Biochemist: What are the two sequences?

Structural biologist: The target is a bacterial DUF4440 domain-containing protein, possibly just one domain of it: MLATTPLEAVKELDDALERGDLEAVLSFYEDDAVVVVEPGRLARGKKDLGEFFTYLFTLTPSARQIKTRVIEAGNIALFISKWVFSGFDGNGQPISREAIATCVFRKNADEKWRLVIDNSFGPAILETTDP

The starting design is a 76-residue helical minibinder: MNFLEHLERMSDDELDDFAAAAIRGREKFGSDLEPFLEGGIRTLERQRRETTSPAARRALRRVIRVYERELARLRR

Folding the sequences together gives this model.
Amino acid sequence: MLATTPLEAVKELDDALERGDLEAVLSFYEDDAVVVVEPGRLARGKKDLGEFFTYLFTLTPSARQIKTRVIEAGNIALFISKWVFSGFDGNGQPISREAIATCVFRKNADEKWRLVIDNSFGPAILETTDP
Amino acid sequence: MNFLEHLERMSDDELDDFAAAAIRGREKFGSDLEPFLEGGIRTLERQRRETTSPAARRALRRVIRVYERELARLRR
């Protein structure tokens, strides 16, 4: 599936996430992409992203984009989004959580946009708590 | 295709690998493993009771077995 804009990539990624299609999800990330899994915690690289997303699939995830903005500068794009995550927490309780995402995309030679930094929590990453 | 439809297409080995990867993902990127396994078993058992697909029931039971084995291991 060819994603010719960052927004198209997000729509396809959200669909793949909801259906639990790991190969499709990972195809939207650079090999060395970084995902913020929660404020203060990162996942890096295909193995860790695969395990993180496999865990996430067990929570029946759904994403809904409320408002989006994209700033493109050549082959780099800043994607900012107000969005809602819906699913279950790890204890089986339903949850719904609104957040502001700030993500960086790169357009590769194949004209496909892929995530380099997936910060689904946006500025909330400033709010970390040490163990 | 939803989560159950994806699972029911997997072989038994793939379901075992899926469940193991989910556990590793929870360990690396989540919080305590025991509540995840307990909550996961409850959710998957409810889904197994609610589905009319024998393939989905098989897949869900397979994942539940992996979670149950890991939970038993943690409680020893």

All the structures and binding outcomes here are computed, and none is an experimental measurement.

Biochemist: Where does the binder sit?

Structural biologist: Mainly along a helical stretch of the target that presents K47, D48, E51, F52, T54, Y55, F57 and T58. Beside it lie the target's strand residues V37, R41, L42 and A43, and a patch formed by R19, G20 and D21. The binder's second helix supplies most of the contacts, with help from its first and third. Each step mutates the binder and is compared with the working design, the best one so far.

Biochemist: The first step is R26Y/G39D. What do those residues touch?

Structural biologist: Binder R26 lies against target Y55 and hydrogen-bonds to it, while G39 grazes target N91 and G92. The pair is strongly disfavored by the calculation. Y26 still meets Y55 but without the hydrogen bond, D39 contacts target G90, and binder F18 loses target T58. A rigid ring may fit poorly here, though the new charge could also be responsible.

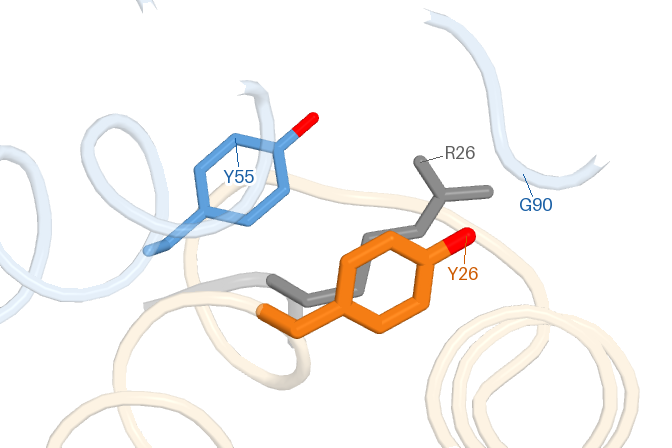
R26Y with target Y55 and G90, showing the old side chain in gray, the new in orange and target residues in blue. Here and below, any dashes link polar atoms that lie close in one sampled model; some don't hold up in repeat predictions, and the text doesn't count them.

Biochemist: What about H6R/R26A?

Structural biologist: Binder H6 touches target G20 and D21 and hydrogen-bonds to the G20 backbone; R26 has its bond to Y55. Computed binding goes up, and this becomes the working design. R6 forms a salt bridge with D21 and a hydrogen bond to the backbone of target R19, despite their like charges. A26 still touches Y55, so the old hydrogen bond seems dispensable. Either mutation could account for the gain.

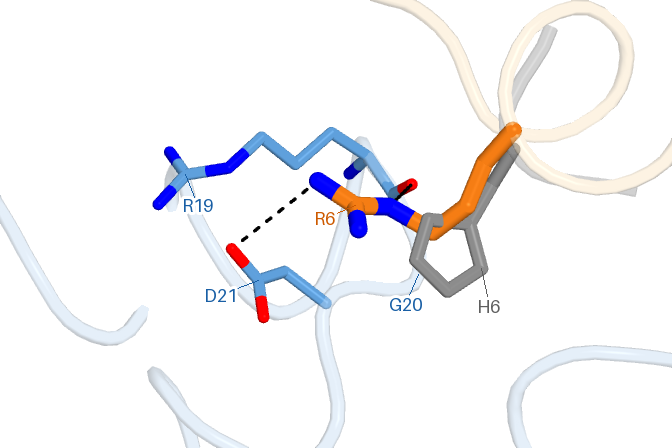
H6R with target R19, G20 and D21.

Biochemist: And M1I/F3M on that background?

Structural biologist: Binder M1 only brushes target R19, while F3 rests on R19, G20 and F57. Computed binding is about the same, so neither is kept. M3 retains G20 and F57, and binder R6 gains a hydrogen bond to the G20 backbone. A flexible hydrophobic chain can apparently stand in for the ring.

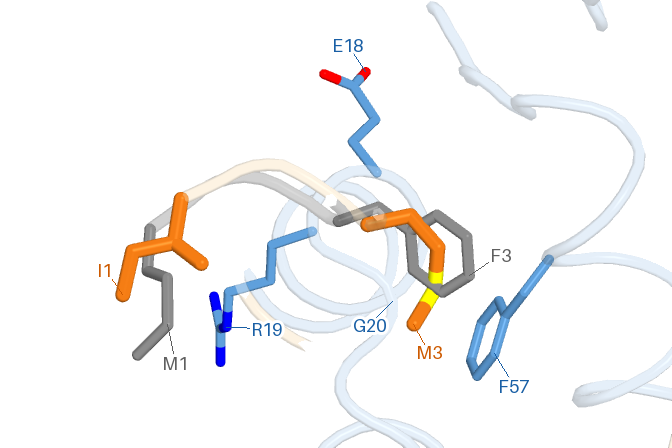
F3M and M1I with target E18, R19, G20 and F57.

Biochemist: What does A21M do?

Structural biologist: Binder A21, in the second helix, sits against target T54. The calculation has no real preference, and alanine stays. Methionine also reaches target G50 and E51, so there seems to be room here, but little reward for filling it.

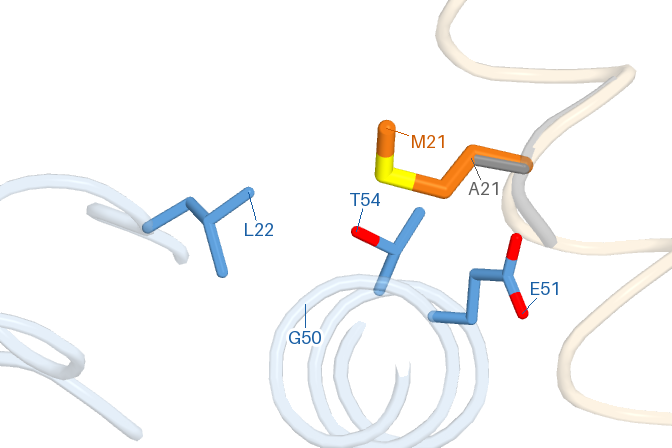
A21M with target L22, G50, E51 and T54.

Biochemist: How about Y67Q?

Structural biologist: Binder Y67, in the fourth helix, makes only glancing contact with target T58. The variant is predicted to bind far more weakly. Q67 grazes T58 too, so the contacts don't explain it. The tyrosine may support the binder's own fold.

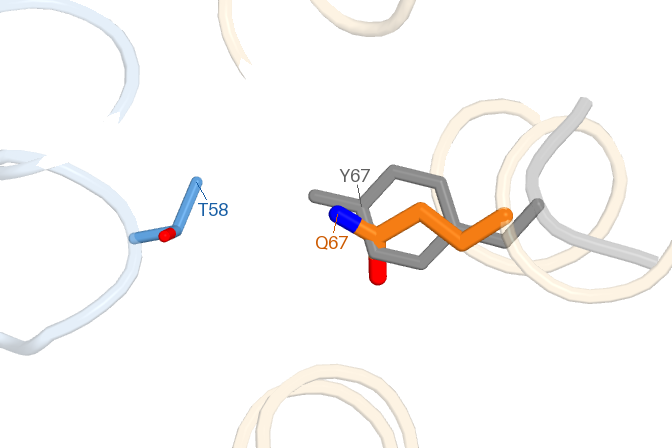
Y67Q with target T58.

Biochemist: And M1I alone?

Structural biologist: Binder M1 is at the edge of target R19. Computed binding hardly moves, and the mutation is dropped. Isoleucine is just as peripheral, as one might expect at a chain end.

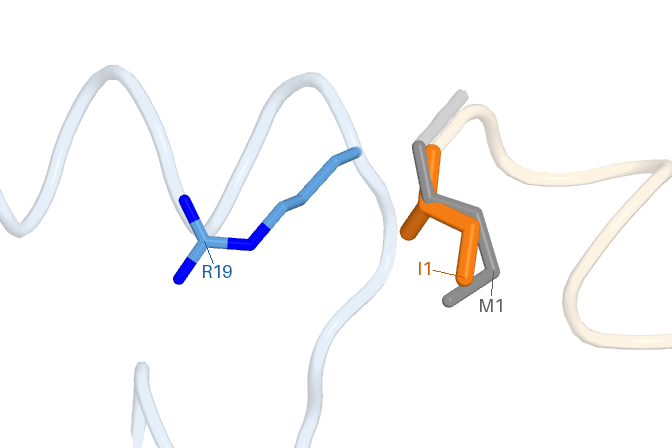
M1I with target R19.

Biochemist: What happens with F3Y/R6S?

Structural biologist: Binder F3 covers target R19, G20 and F57, and R6 has its salt bridge to D21. The pair is neither favored nor disfavored by the calculation, and the working design stands. Y3 lies on target F57 and T58, while S6 loses the salt bridge and the backbone hydrogen bond. Either the tyrosine compensates, or those bonds matter less than they appear to.

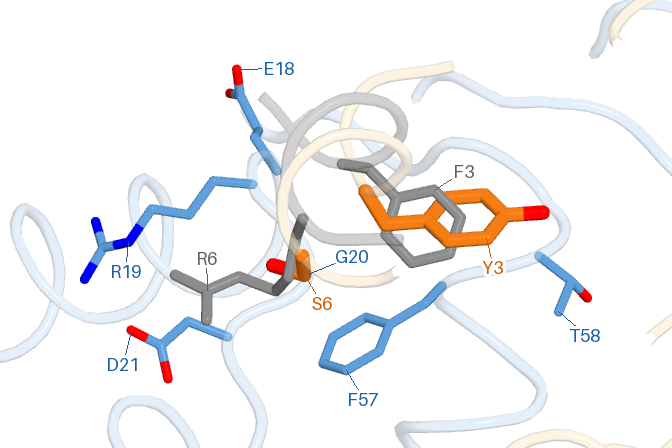
F3Y and R6S with target E18, R19, G20, D21, F57 and T58.

Biochemist: What about R6K/R42K?

Structural biologist: Binder R6 bonds to target D21 and the R19 backbone, while binder R42 by now only skims target N91. Computed binding goes down. K6 touches G20 without the salt bridge, and K42 finds no stable partner. Keeping a charge evidently need not keep its interactions. Still, serine lost that bridge without a net penalty, so the cause is unclear.

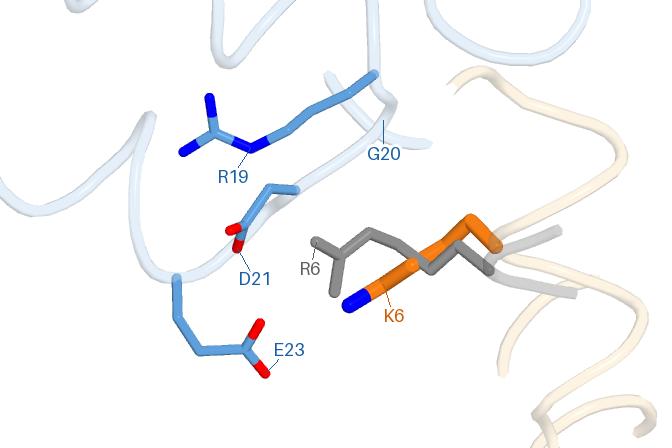
R6K with target R19, G20, D21 and E23.

Biochemist: Next, A22V/F29I?

Structural biologist: Binder A22 faces target T54. F29 nestles among target V37, A43, D48 and F52, and its backbone hydrogen-bonds to R41. This variant is predicted to bind more weakly. V22 adds Y55 and T58, but I29, though reaching Y55, gives up A43, D48 and the R41 bond. A short, branched chain probably fills that pocket less well than a flat ring, and valine may also crowd the target helix.

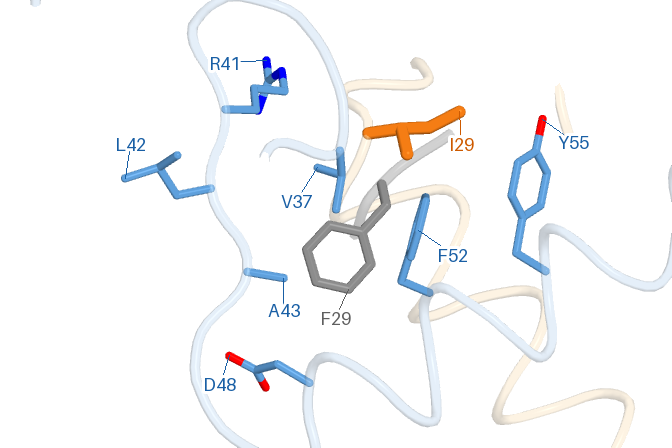
F29I with target V37, R41, L42, A43, D48, F52 and Y55.

Biochemist: And G25N/R42K?

Structural biologist: Binder G25 lightly touches target E51, F52 and Y55, and R42 is marginal at N91. Computed binding falls sharply, and no reliable bound arrangement emerges, so there are no new contacts to read. Glycine may let the two helices approach closely, leaving no room for asparagine. R42K was also in an earlier disfavored pair, however, and cannot be cleared.

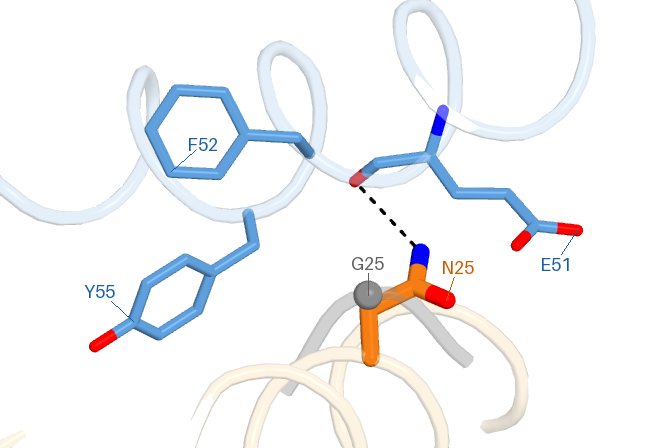
G25N with target E51, F52 and Y55.

Biochemist: What does F3K/F29L give?

Structural biologist: Binder F3 lies on the target's F57 patch, and F29 occupies the pocket by V37 and F52. The calculation strongly disfavors the pair. K3 still touches F57 and hydrogen-bonds to its backbone. L29 shifts toward target E38 and Y55, losing A43 and D48, and binder residues 29 and 30 both lose their backbone bonds to R41. That resembles the isoleucine result and suggests the ring positions this backbone, although the lysine may contribute.

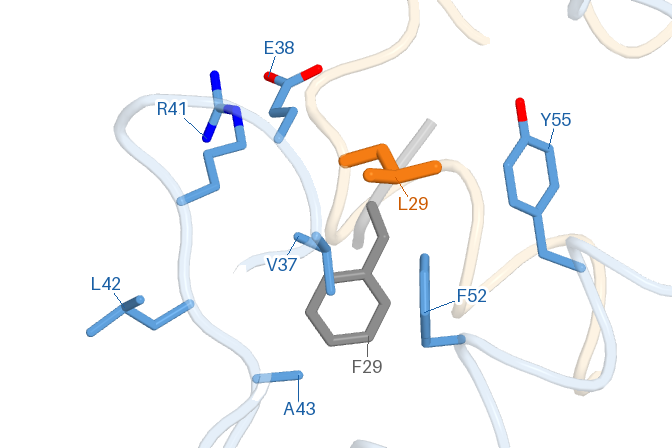
F29L with target V37, E38, R41, L42, A43, F52 and Y55.

Biochemist: How does M1Y fare?

Structural biologist: Binder M1 has just its faint contact with target R19. Computed binding is essentially unchanged, so methionine remains. Y1 settles on target T58, but a contact from a presumably mobile terminus may be worth little.

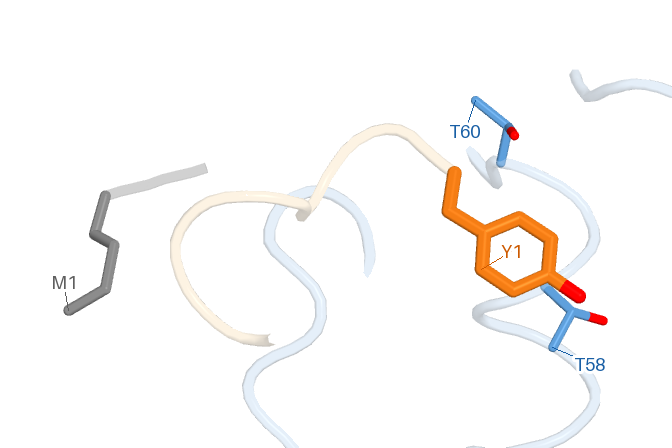
M1Y with target T58 and T60, the old binder laid onto the new pose.

Biochemist: And A21Q/R42H?

Structural biologist: Binder A21 touches target T54, and R42 grazes N91. The variant is predicted to bind about as tightly as the working design and isn't kept. Q21 hydrogen-bonds to T54 and the backbone of target G50, while H42 has no lasting contact. Exposed hydrogen bonds often just replace bonds to water, which could explain the lack of gain.

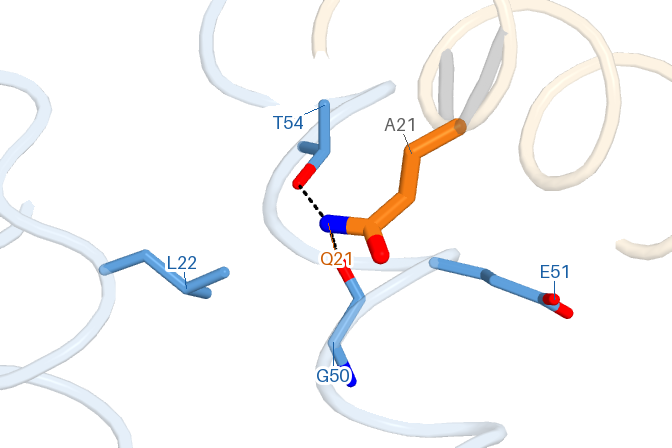
A21Q with target L22, G50, E51 and T54.

Biochemist: What about A22W/R46M?

Structural biologist: Binder A22 sits against target T54, whereas R46 has no consistent partner on the target. The pair is heavily disfavored by the calculation, and the binder's placement becomes uncertain. Tryptophan is plausibly too large for the space by T54, though R46M isn't tested separately.

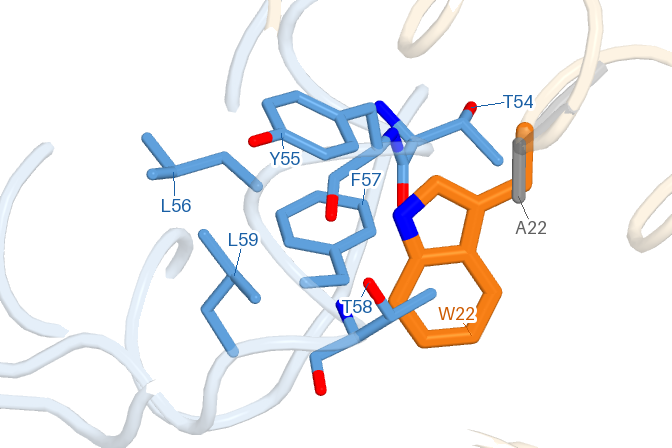
A22W with target T54, Y55, L56, F57, T58 and L59, the variant laid onto the earlier design's pose.

Biochemist: And A22L/R24K?

Structural biologist: Besides A22 on target T54, this involves binder R24, which forms a salt bridge with target E51. Computed binding drops steeply, again with no dependable model of the complex. Valine, tryptophan and leucine at 22 all appear in disfavored variants, which suggests a tight space, but each comes with a second mutation.

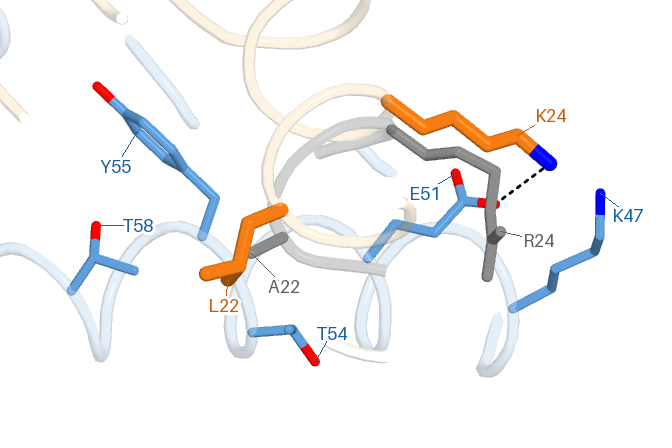
A22L and R24K with target K47, E51, T54, Y55 and T58.

Biochemist: What does F3L do?

Structural biologist: Binder F3 contacts target R19, G20 and F57. The variant is predicted to bind more tightly and becomes the working design. As the only mutation, leucine gets the credit. It retains just F57, so added contact is not the explanation. It may fit that ring more comfortably or suit the binder's first helix better.

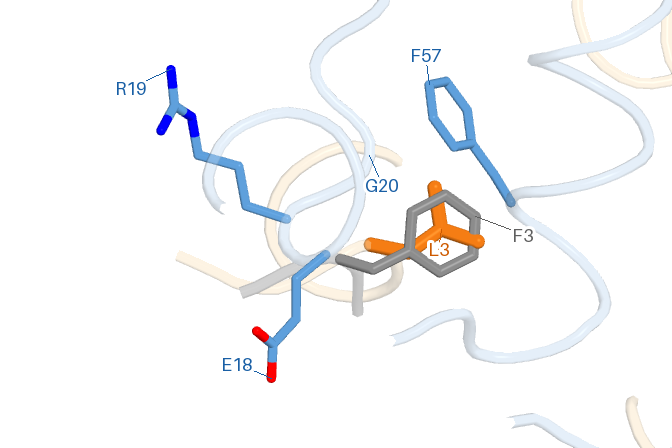
F3L with target E18, R19, G20 and F57.

Biochemist: Then F18M/G30F?

Structural biologist: Binder F18 rests on target T54 and T58, and G30, in the loop after the second helix, makes a backbone hydrogen bond to target R41. Computed binding goes down a long way. M18 scarcely reaches T54, and F30 touches Y55 but loses the R41 bond. Both the lost packing and the loss of glycine's backbone freedom could matter.

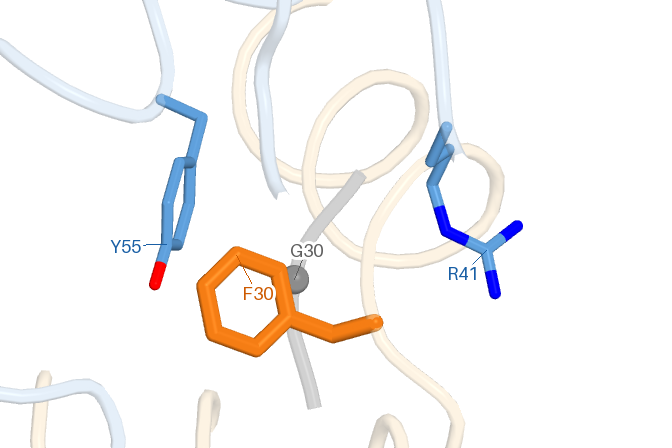
G30F with target R41 and Y55.

Biochemist: How about F29L/S31Y?

Structural biologist: Binder F29 fills its pocket and bonds to target R41, while S31 brushes target Y55. Much weaker binding is predicted, with no trustworthy placement of the binder. This fits the other replacements of F29, though a bulky tyrosine could also disturb the loop.

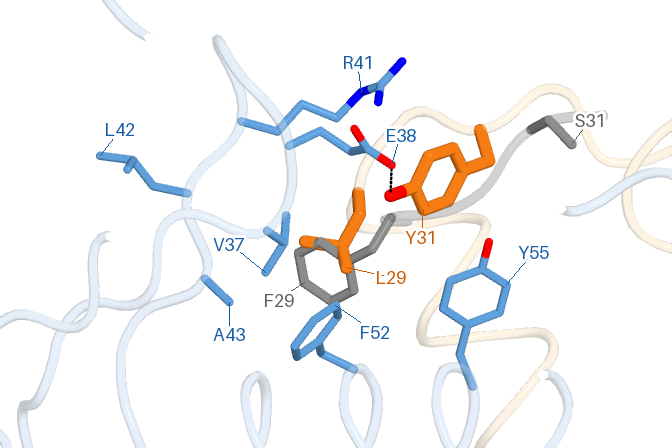
F29L and S31Y with target V37, E38, R41, L42, A43, F52 and Y55.

Biochemist: And A26F/K28H?

Structural biologist: Binder A26 touches target Y55. K28 forms salt bridges with target D48 and E51, close to the positive K47. The calculation disfavors this pair by a wide margin. H28 hydrogen-bonds to E51 and, through its backbone, to target R41, but the salt bridges vanish, as expected for a mostly neutral side chain. F26 stays on Y55, and binder F18 loses T58, just as in the Y26 variant. Lost charge pairing and a crowding ring are both plausible causes.

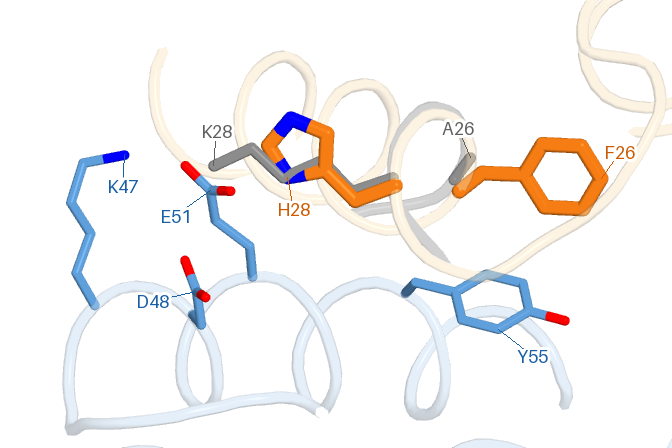
K28H and A26F with target K47, D48, E51 and Y55.

Biochemist: Which design comes out best overall?

Structural biologist: The one carrying F3L/H6R/R26A: MNLLERLERMSDDELDDFAAAAIRGAEKFGSDLEPFLEGGIRTLERQRRETTSPAARRALRRVIRVYERELARLRR

It is predicted to bind far more tightly than the starting design, and its interface is modelled with confidence. In this model, binder R6 keeps the salt bridge to target D21 and hydrogen-bonds to the G20 backbone.

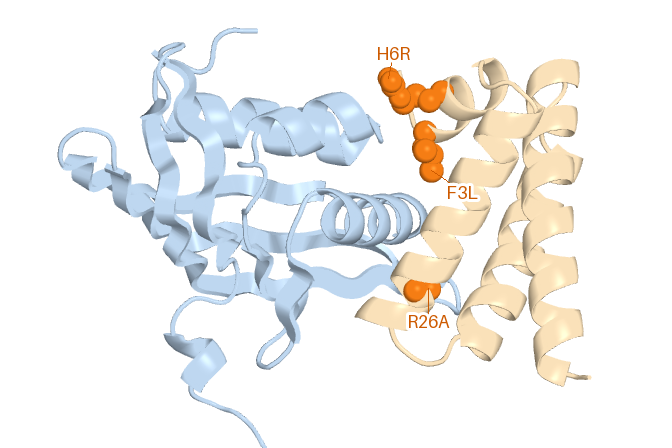
The whole final complex, with the target in pale blue, the binder in pale orange and side chains that differ from the start as orange spheres.

Biochemist: So what does this target want from a binder?

Structural biologist: The predictions favor phenylalanine at binder position 29, in the pocket of target V37, A43, D48 and F52, followed by G30, with both backbones bonded to target R41. Along the target helix, they favor small residues at binder positions 22, 25 and 26, flanked by F18 on T54 and T58 and by F36, never varied here, on Y55. The target's acidic residues are met by positive side chains: binder R24 and K28 at E51 and D48, and R6 at D21, though that bridge may be optional. Leucine is the preferred partner for target F57 at binder position 3, and binder Y67 is worth keeping despite its slight contact.

Extra contacts from binder positions 1 and 21 bring no predicted gain. The changes to avoid are bulk at 22, 25 or 30, rings at 26, aliphatic replacements for F29 and removal of the charge at 28, bearing in mind that these warnings all rest on paired mutations.